The target was a transposase from Methanobrevibacter.

Target sequence: MILDNYILSEKSREIEEMEDEFQLMYLASTIVDGAFNFFKIKRKISNVGKPPFDLKDMIKLIFYGYINKITSTVELAYNAKYNYLYNLISHFIEPSDRTIRDYCKYFSTNLPINYEFYSDCSQ

Starting minibinder: QESEAEETAIARKKALKEIIAIIEAAEKSDDDPDEKTEKQLSKLDKKQKKAKNKEVKELIEKVKKPIKFLAALAQ

All structures and binding outcomes here were computed, not measured.

## Design 1

Lys65Asp and Leu70Phe changed binder helix 3. Lys65 had touched target Tyr66, Tyr115 and Phe117, and Leu70 target Ile31, Ala35, Phe36 and Phe63. Against the starting sequence, the variant was predicted to bind far more weakly, and it was dropped. Asp65 hydrogen-bonded to target Tyr66, while Phe70 shifted toward target Val32, Phe39, Ile41 and Ile59, perhaps fitting the leucine's site poorly.

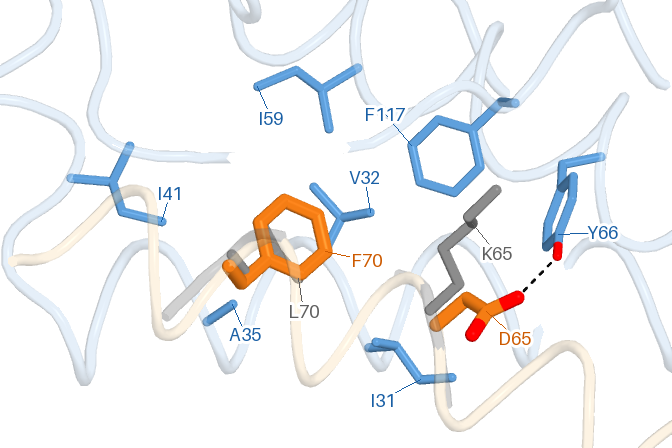
Leu70Phe and Lys65Asp, with old side chains gray and new ones orange, among blue target residues including Ile31, Ala35 and Tyr66. Dashes in these pictures mark polar contacts in a single prediction; the text follows the consensus of the predictions, so the two can differ.

## Design 2

Lys13Ser replaced a helix 1 lysine that grazed the target around Asp20, and Lys65Gly removed the side chain lying against target Tyr66, Tyr115 and Phe117. The swaps enhanced predicted affinity, and this design became the parent sequence. Target Asp20 gained a hydrogen bond from Ser13 and a salt bridge from binder Arg12, while Gly65 made little contact. The new polar anchoring may have outweighed the lost packing.

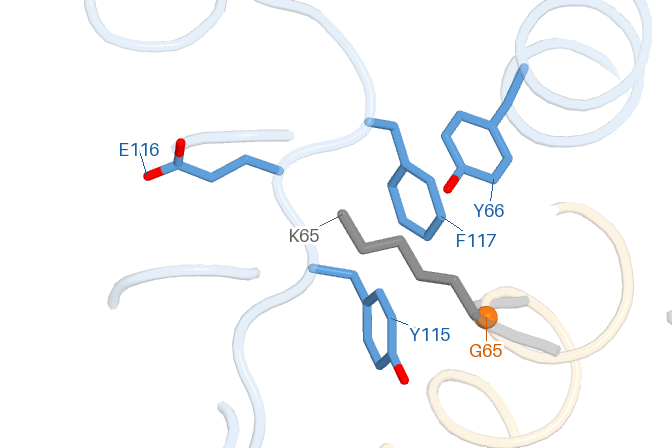
Lys65Gly beside target Tyr66, Tyr115, Glu116 and Phe117.

## Design 3

Leu16Trp and Glu27Met altered helix 1, where Leu16 had touched target Asp20, Gln23 and Leu24, and Glu27 target Gly34 and Phe38. Predicted binding after the swaps was far weaker. No reliable complex emerged, so crowding by the bulky tryptophan remained only a guess.

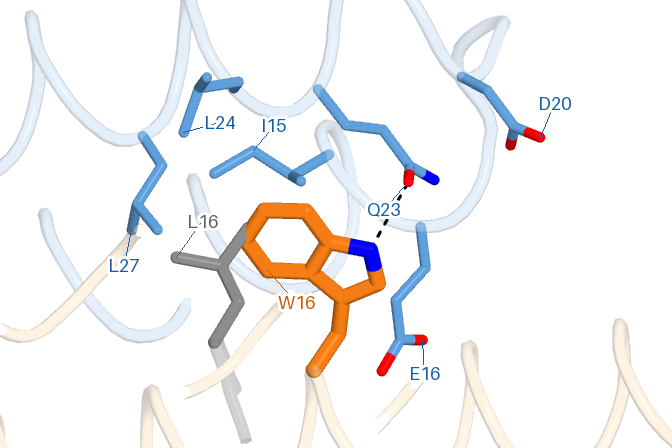
Leu16Trp near target Asp20, Gln23 and Leu24.

## Design 4

Pro33Arg replaced a helix 2 contact with target Phe38 and Phe39, and Phe69Ser a helix 3 ring nestled among target Phe63, Phe107, Leu111 and Phe117. Applied to the parent sequence, they strongly disfavored modelled binding. The binder shifted, Arg33 found no lasting partner, and Ser69 only brushed target Ile113. A small polar serine probably left the hydrophobic pocket unfilled.

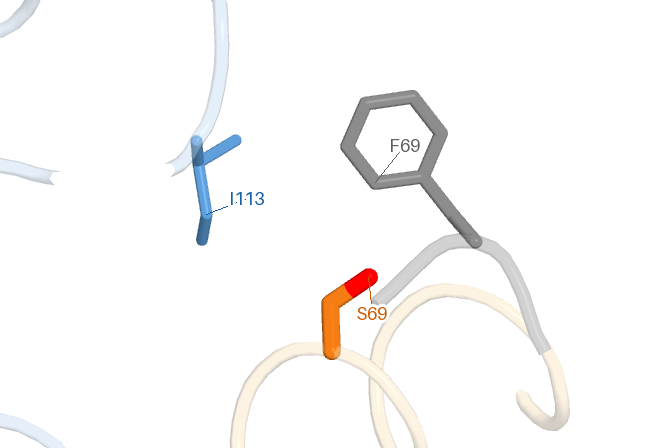
Phe69Ser near target Ile113, with the old binder laid onto the new pose.

## Design 5

Ala9Leu changed a helix 1 residue with no consistent partner, and Lys36Arg a helix 2 residue resting on target Phe38. Variant and parent sequence were predicted to bind about equally, so neither swap was kept. Leu9 just grazed target Asp20, and Arg36 still lay on target Phe38, suggesting that either long, positive side chain could serve.

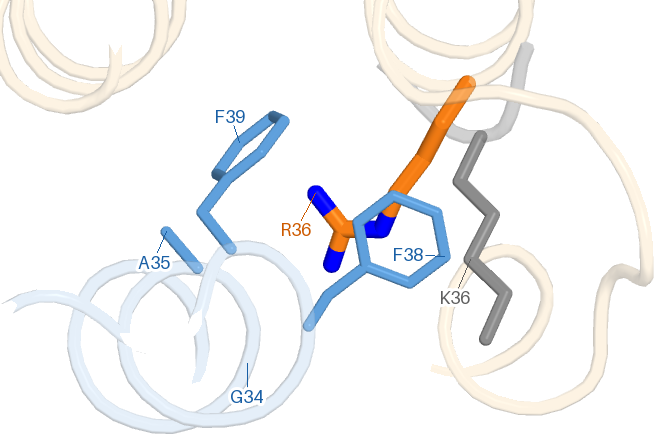
Lys36Arg beside target Phe38 and Phe39.

## Design 6

Pro66Val and Ala74Leu both sat in helix 3. Pro66 had touched target Phe63, Tyr66 and Phe117, and Ala74 target Phe39 and Ile41. The swaps sharply reduced predicted affinity. Val66 lost target Phe117 and Leu74 added target Ala35, modest changes that did not explain so large a drop.

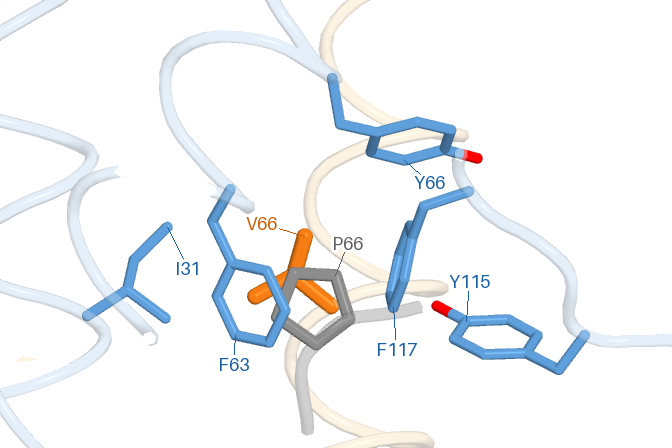
Pro66Val among target Phe63, Tyr66 and Phe117.

## Design 7

Glu27Ala shortened a side chain touching target Gly34 and Phe38, and Ala71Gly removed a helix 3 methyl group skimming target Phe39. Computed binding afterward was much weaker. Ala27 kept only target Phe38, Gly71 made no stable contact, and binder Ser13 lost its hydrogen bond. The flexible glycine may also have loosened its helix.

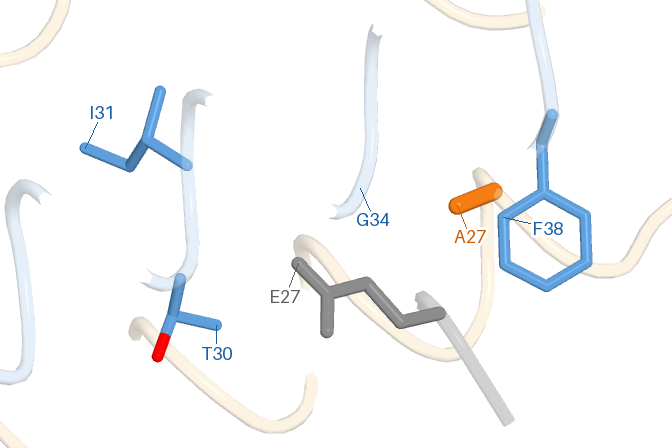
Glu27Ala near target Thr30, Gly34 and Phe38.

## Design 8

Pro33Ser replaced the proline on target Phe38 and Phe39, and Leu70Val the leucine among target Ile31, Val32, Ala35, Ile59 and Phe63. In the parent sequence, the pair heavily disfavored predicted binding. The binder could not be placed with confidence. Valine, shorter and less suited to helices, may have underfilled the site, though the serine could also have contributed.

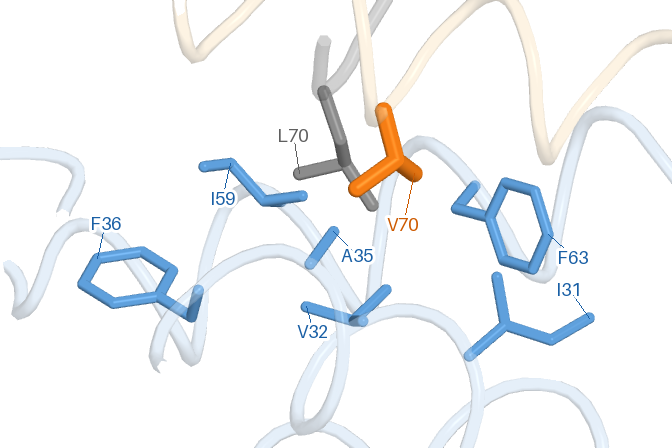
Leu70Val among target Ile31, Ala35, Ile59 and Phe63.

## Design 9

Ile23Val trimmed a helix 1 contact with target Leu27 and Ile31, while Ala71Gly again removed the methyl near target Phe39. Compared with the parent sequence, the variant was expected to bind far less tightly. Val23 reached only target Ile31, and binder Phe69 traded target Leu111 for Ile113. Thinner packing or a more flexible helix 3 could have been responsible.

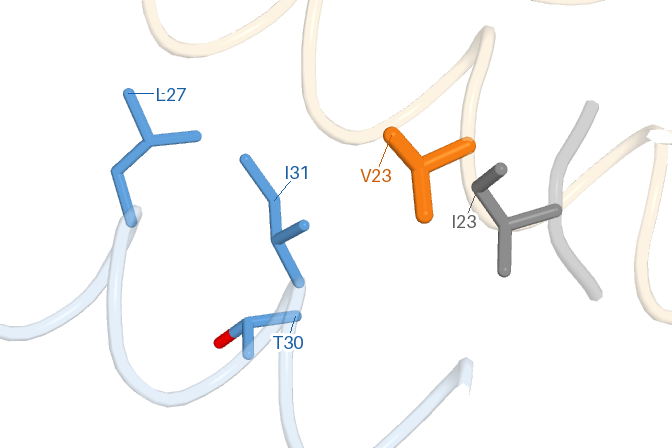
Ile23Val beside target Leu27, Thr30 and Ile31.

## Design 10

Glu27Met was paired with Leu59Tyr in helix 3. Glu27 had lain against target Gly34 and Phe38, while Leu59 hardly reached target Leu24 and Ile67. The swaps greatly lowered modelled affinity, leaving no dependable pose. Both designs containing Met27 had now behaved this way, which cast suspicion on it without isolating it.

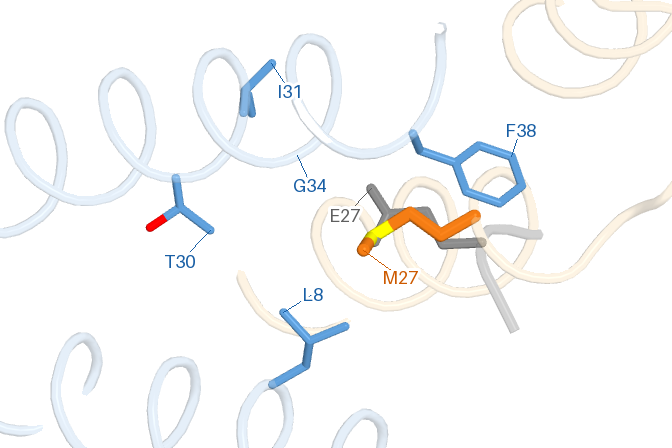
Glu27Met near target Thr30, Gly34 and Phe38.

## Design 11

Ser13Lys restored lysine where serine had bonded to target Asp20, and Ile23Glu placed a charge where isoleucine had met target Leu27 and Ile31. Binding after these swaps was predicted to be far weaker. The binder's placement was uncertain, but burying a carboxylate against hydrophobic side chains would plausibly be costly.

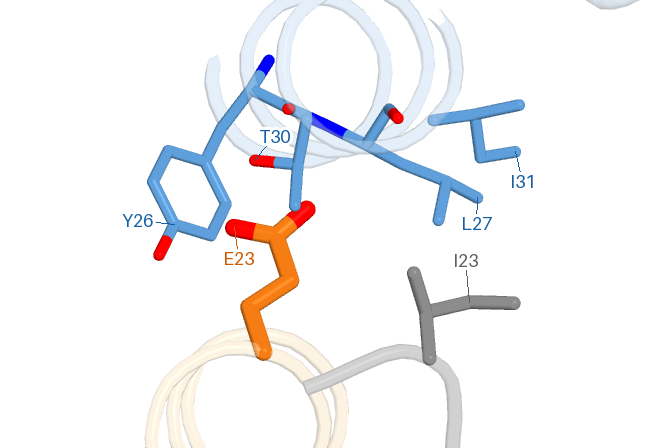
Ile23Glu near target Leu27 and Ile31, with the variant laid onto the earlier pose.

## Design 12

Leu16Phe enlarged the residue on target Asp20, Gln23 and Leu24, and Asp34Glu lengthened a helix 2 residue brushing target Phe39. Applied to the parent sequence, they were roughly neutral for predicted binding and were not retained. Phe16 met target Ile15, Gln23, Tyr26 and Leu27, and Glu34 stayed peripheral. The new packing may have offset losses such as binder Ser13's hydrogen bond.

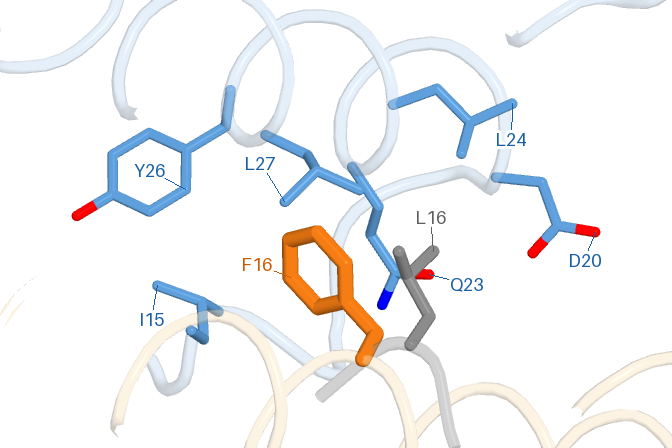
Leu16Phe among target Ile15, Gln23, Tyr26 and Leu27.

## Design 13

Pro66Trp and Phe69Tyr enlarged two residues that had shared target Phe63 and Phe117. Relative to the parent sequence, the variant was modelled as a far weaker binder. The pose moved, with Trp66 on target Leu24, Phe63 and Ile67 and Tyr69 keeping only target Phe117. Tryptophan's bulk, or the cost of burying tyrosine's hydroxyl, may have displaced helix 3.

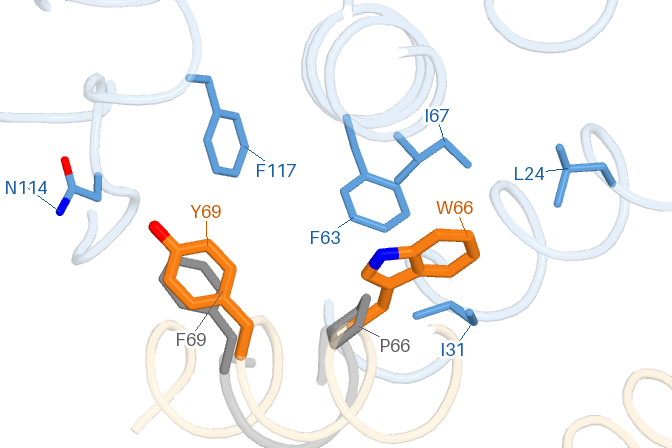
Pro66Trp and Phe69Tyr near target Phe63, Ile67 and Phe117, with the old binder laid onto the new pose.

## Design 14

Ile23Asn replaced the isoleucine on target Leu27 and Ile31, and Lys62Trp a helix 3 lysine along target Tyr66, Ile67 and Lys69. The swaps cut predicted affinity steeply. Asn23 hydrogen-bonded to target Thr30, but it and Trp62 lost target Ile31 and Ile67, respectively. The new bond apparently did not repay the missing hydrophobic packing.

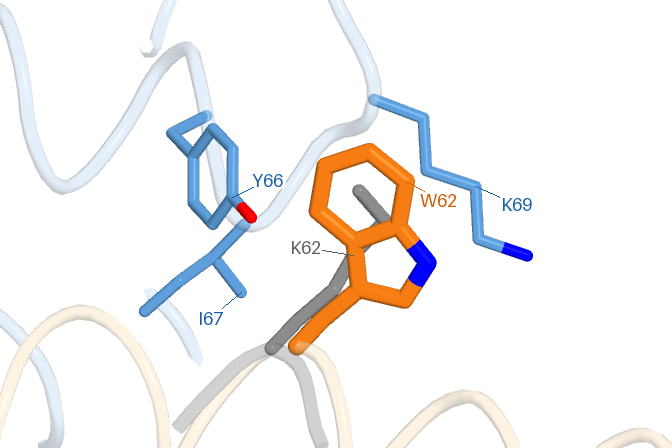
Lys62Trp beside target Tyr66, Ile67 and Lys69.

## Design 15

Ala71Leu and Ala74Pro altered the end of helix 3, where Ala71 had grazed target Phe39 and Ala74 had rested on target Phe39 and Ile41. Expected binding afterward was much weaker, with no trustworthy pose. Proline, lacking a backbone amide hydrogen, may have disrupted the helix, or leucine may have lacked room.

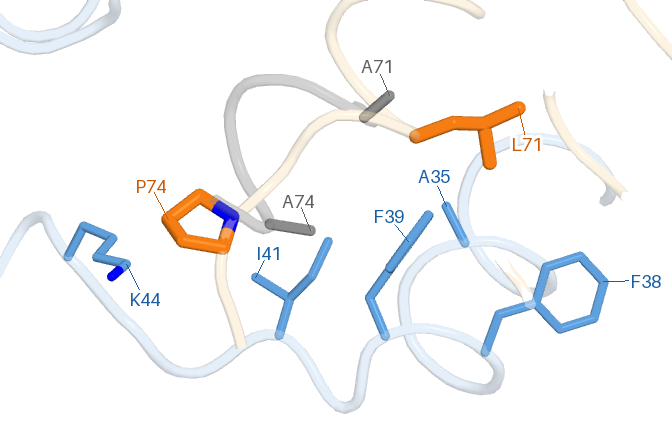
Ala74Pro and Ala71Leu near target Phe39 and Ile41, with the variant laid onto the earlier pose.

## Design 16

Glu27Asn changed the glutamate on target Gly34 and Phe38, and Pro66Met the proline on target Phe63, Tyr66 and Phe117. Applied to the parent sequence, they favored predicted binding, and both were carried forward. Asn27 hydrogen-bonded to the side chain and backbone of target Thr30, while Met66 lay against target Phe63, Tyr66 and Ile67. The gain could have come from those bonds, from an adaptable, helix-friendly methionine, or from both.

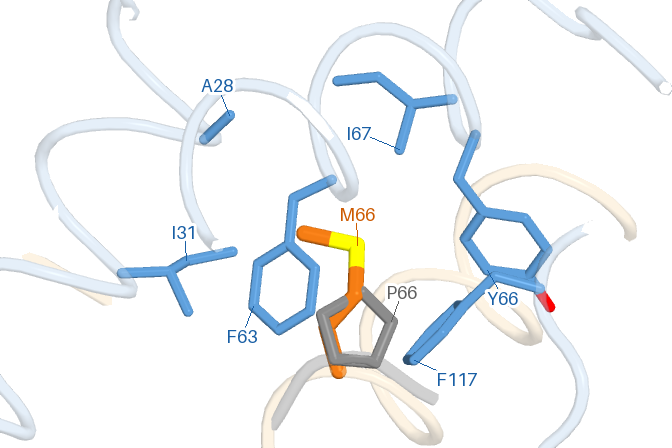
Pro66Met among target Phe63, Tyr66 and Ile67.

## Design 17

Leu59Met and Phe69Met went into the new parent sequence, where Leu59 had touched target Ile67, and Phe69 target Ile59, Phe63, Phe107, Leu111 and Phe117. The two designs were predicted to bind about the same, so the parent sequence stayed. Met59 kept its partner, and Met69 exchanged only target Leu111 for Ile113, suggesting that the pocket needed hydrophobic bulk more than an aromatic ring.

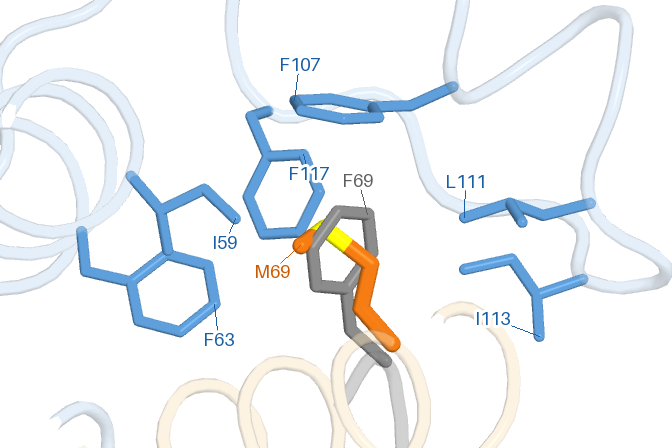
Phe69Met among target Ile59, Phe63, Phe107 and Phe117.

## Design 18

Glu55Leu replaced a helix 3 glutamate salt-bridged to target Lys69, and Leu70Tyr the leucine on target Ile31, Ala35, Phe36 and Phe63. The swaps severely reduced computed affinity. No convincing complex formed, possibly because Leu55 could not pair with the charge and Tyr70 brought a large, polar-tipped ring to a hydrophobic site.

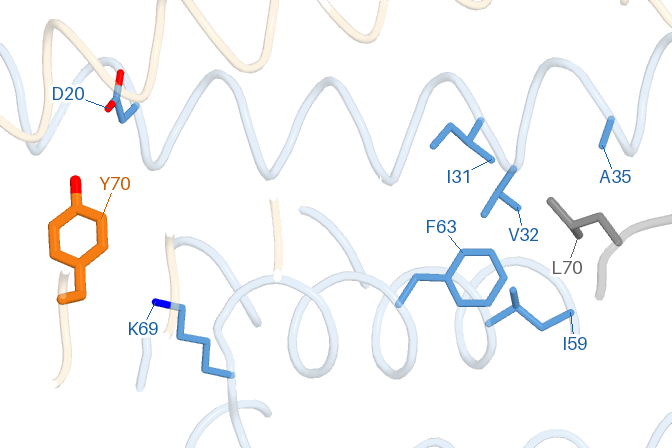
Leu70Tyr near target Ile31, Ala35 and Phe63, with the variant laid onto the earlier pose.

## Design 19

Ile23Leu reshaped the residue on target Thr30 and Ile31, and Phe69His replaced the ring in the pocket around target Phe63 and Phe107. Predicted binding after the swaps was far weaker. Leu23 kept its partners, but the binder shifted and His69 touched only target Tyr66. The more polar histidine was the likelier cause.

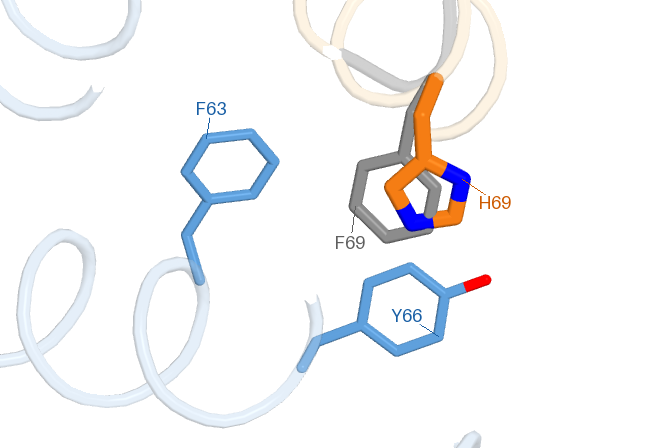
Phe69His near target Phe63 and Tyr66, with the old binder laid onto the new pose.

## What the predictions favored

Design 16 was the best overall. It carried Lys13Ser, Glu27Asn, Lys65Gly and Pro66Met, and was predicted to bind far better than the start.

Final sequence: QESEAEETAIARSKALKEIIAIIEAANKSDDDPDEKTEKQLSKLDKKQKKAKNKEVKELIEKVKGMIKFLAALAQ

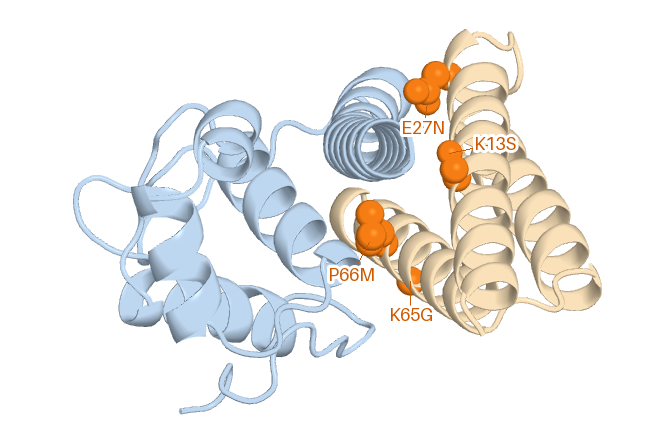
The whole final complex, with the target pale blue, the binder pale orange and side chains differing from the start as orange spheres.

Because swaps came in pairs, preferences at single positions remained inferences. The predictions favored a hydrophobic face on binder helix 3: methionine at 66, phenylalanine or methionine at 69 and leucine at 70, all around target Phe63, with small alanines at 71 and 74 against target Phe39. Helix 1 extended that face with leucine or phenylalanine at 16 and isoleucine at 23, while binder Pro33 and lysine or arginine at 36 covered target Phe38.

At the edges, the predictions favored matched polar partners: binder Arg12 and Ser13 with target Asp20, binder Asn27 with target Thr30, and binder Glu55 with target Lys69. Binder position 65 needed no side chain.

The binder changes to avoid, all seen in designs with large predicted losses, were polar groups at 23 or 69, valine or aromatic rings at 70, valine at 23 or 66, tryptophan at 16, 62 or 66, methionine or alanine at 27, and the tested replacements of Pro33, Ala71 and Ala74.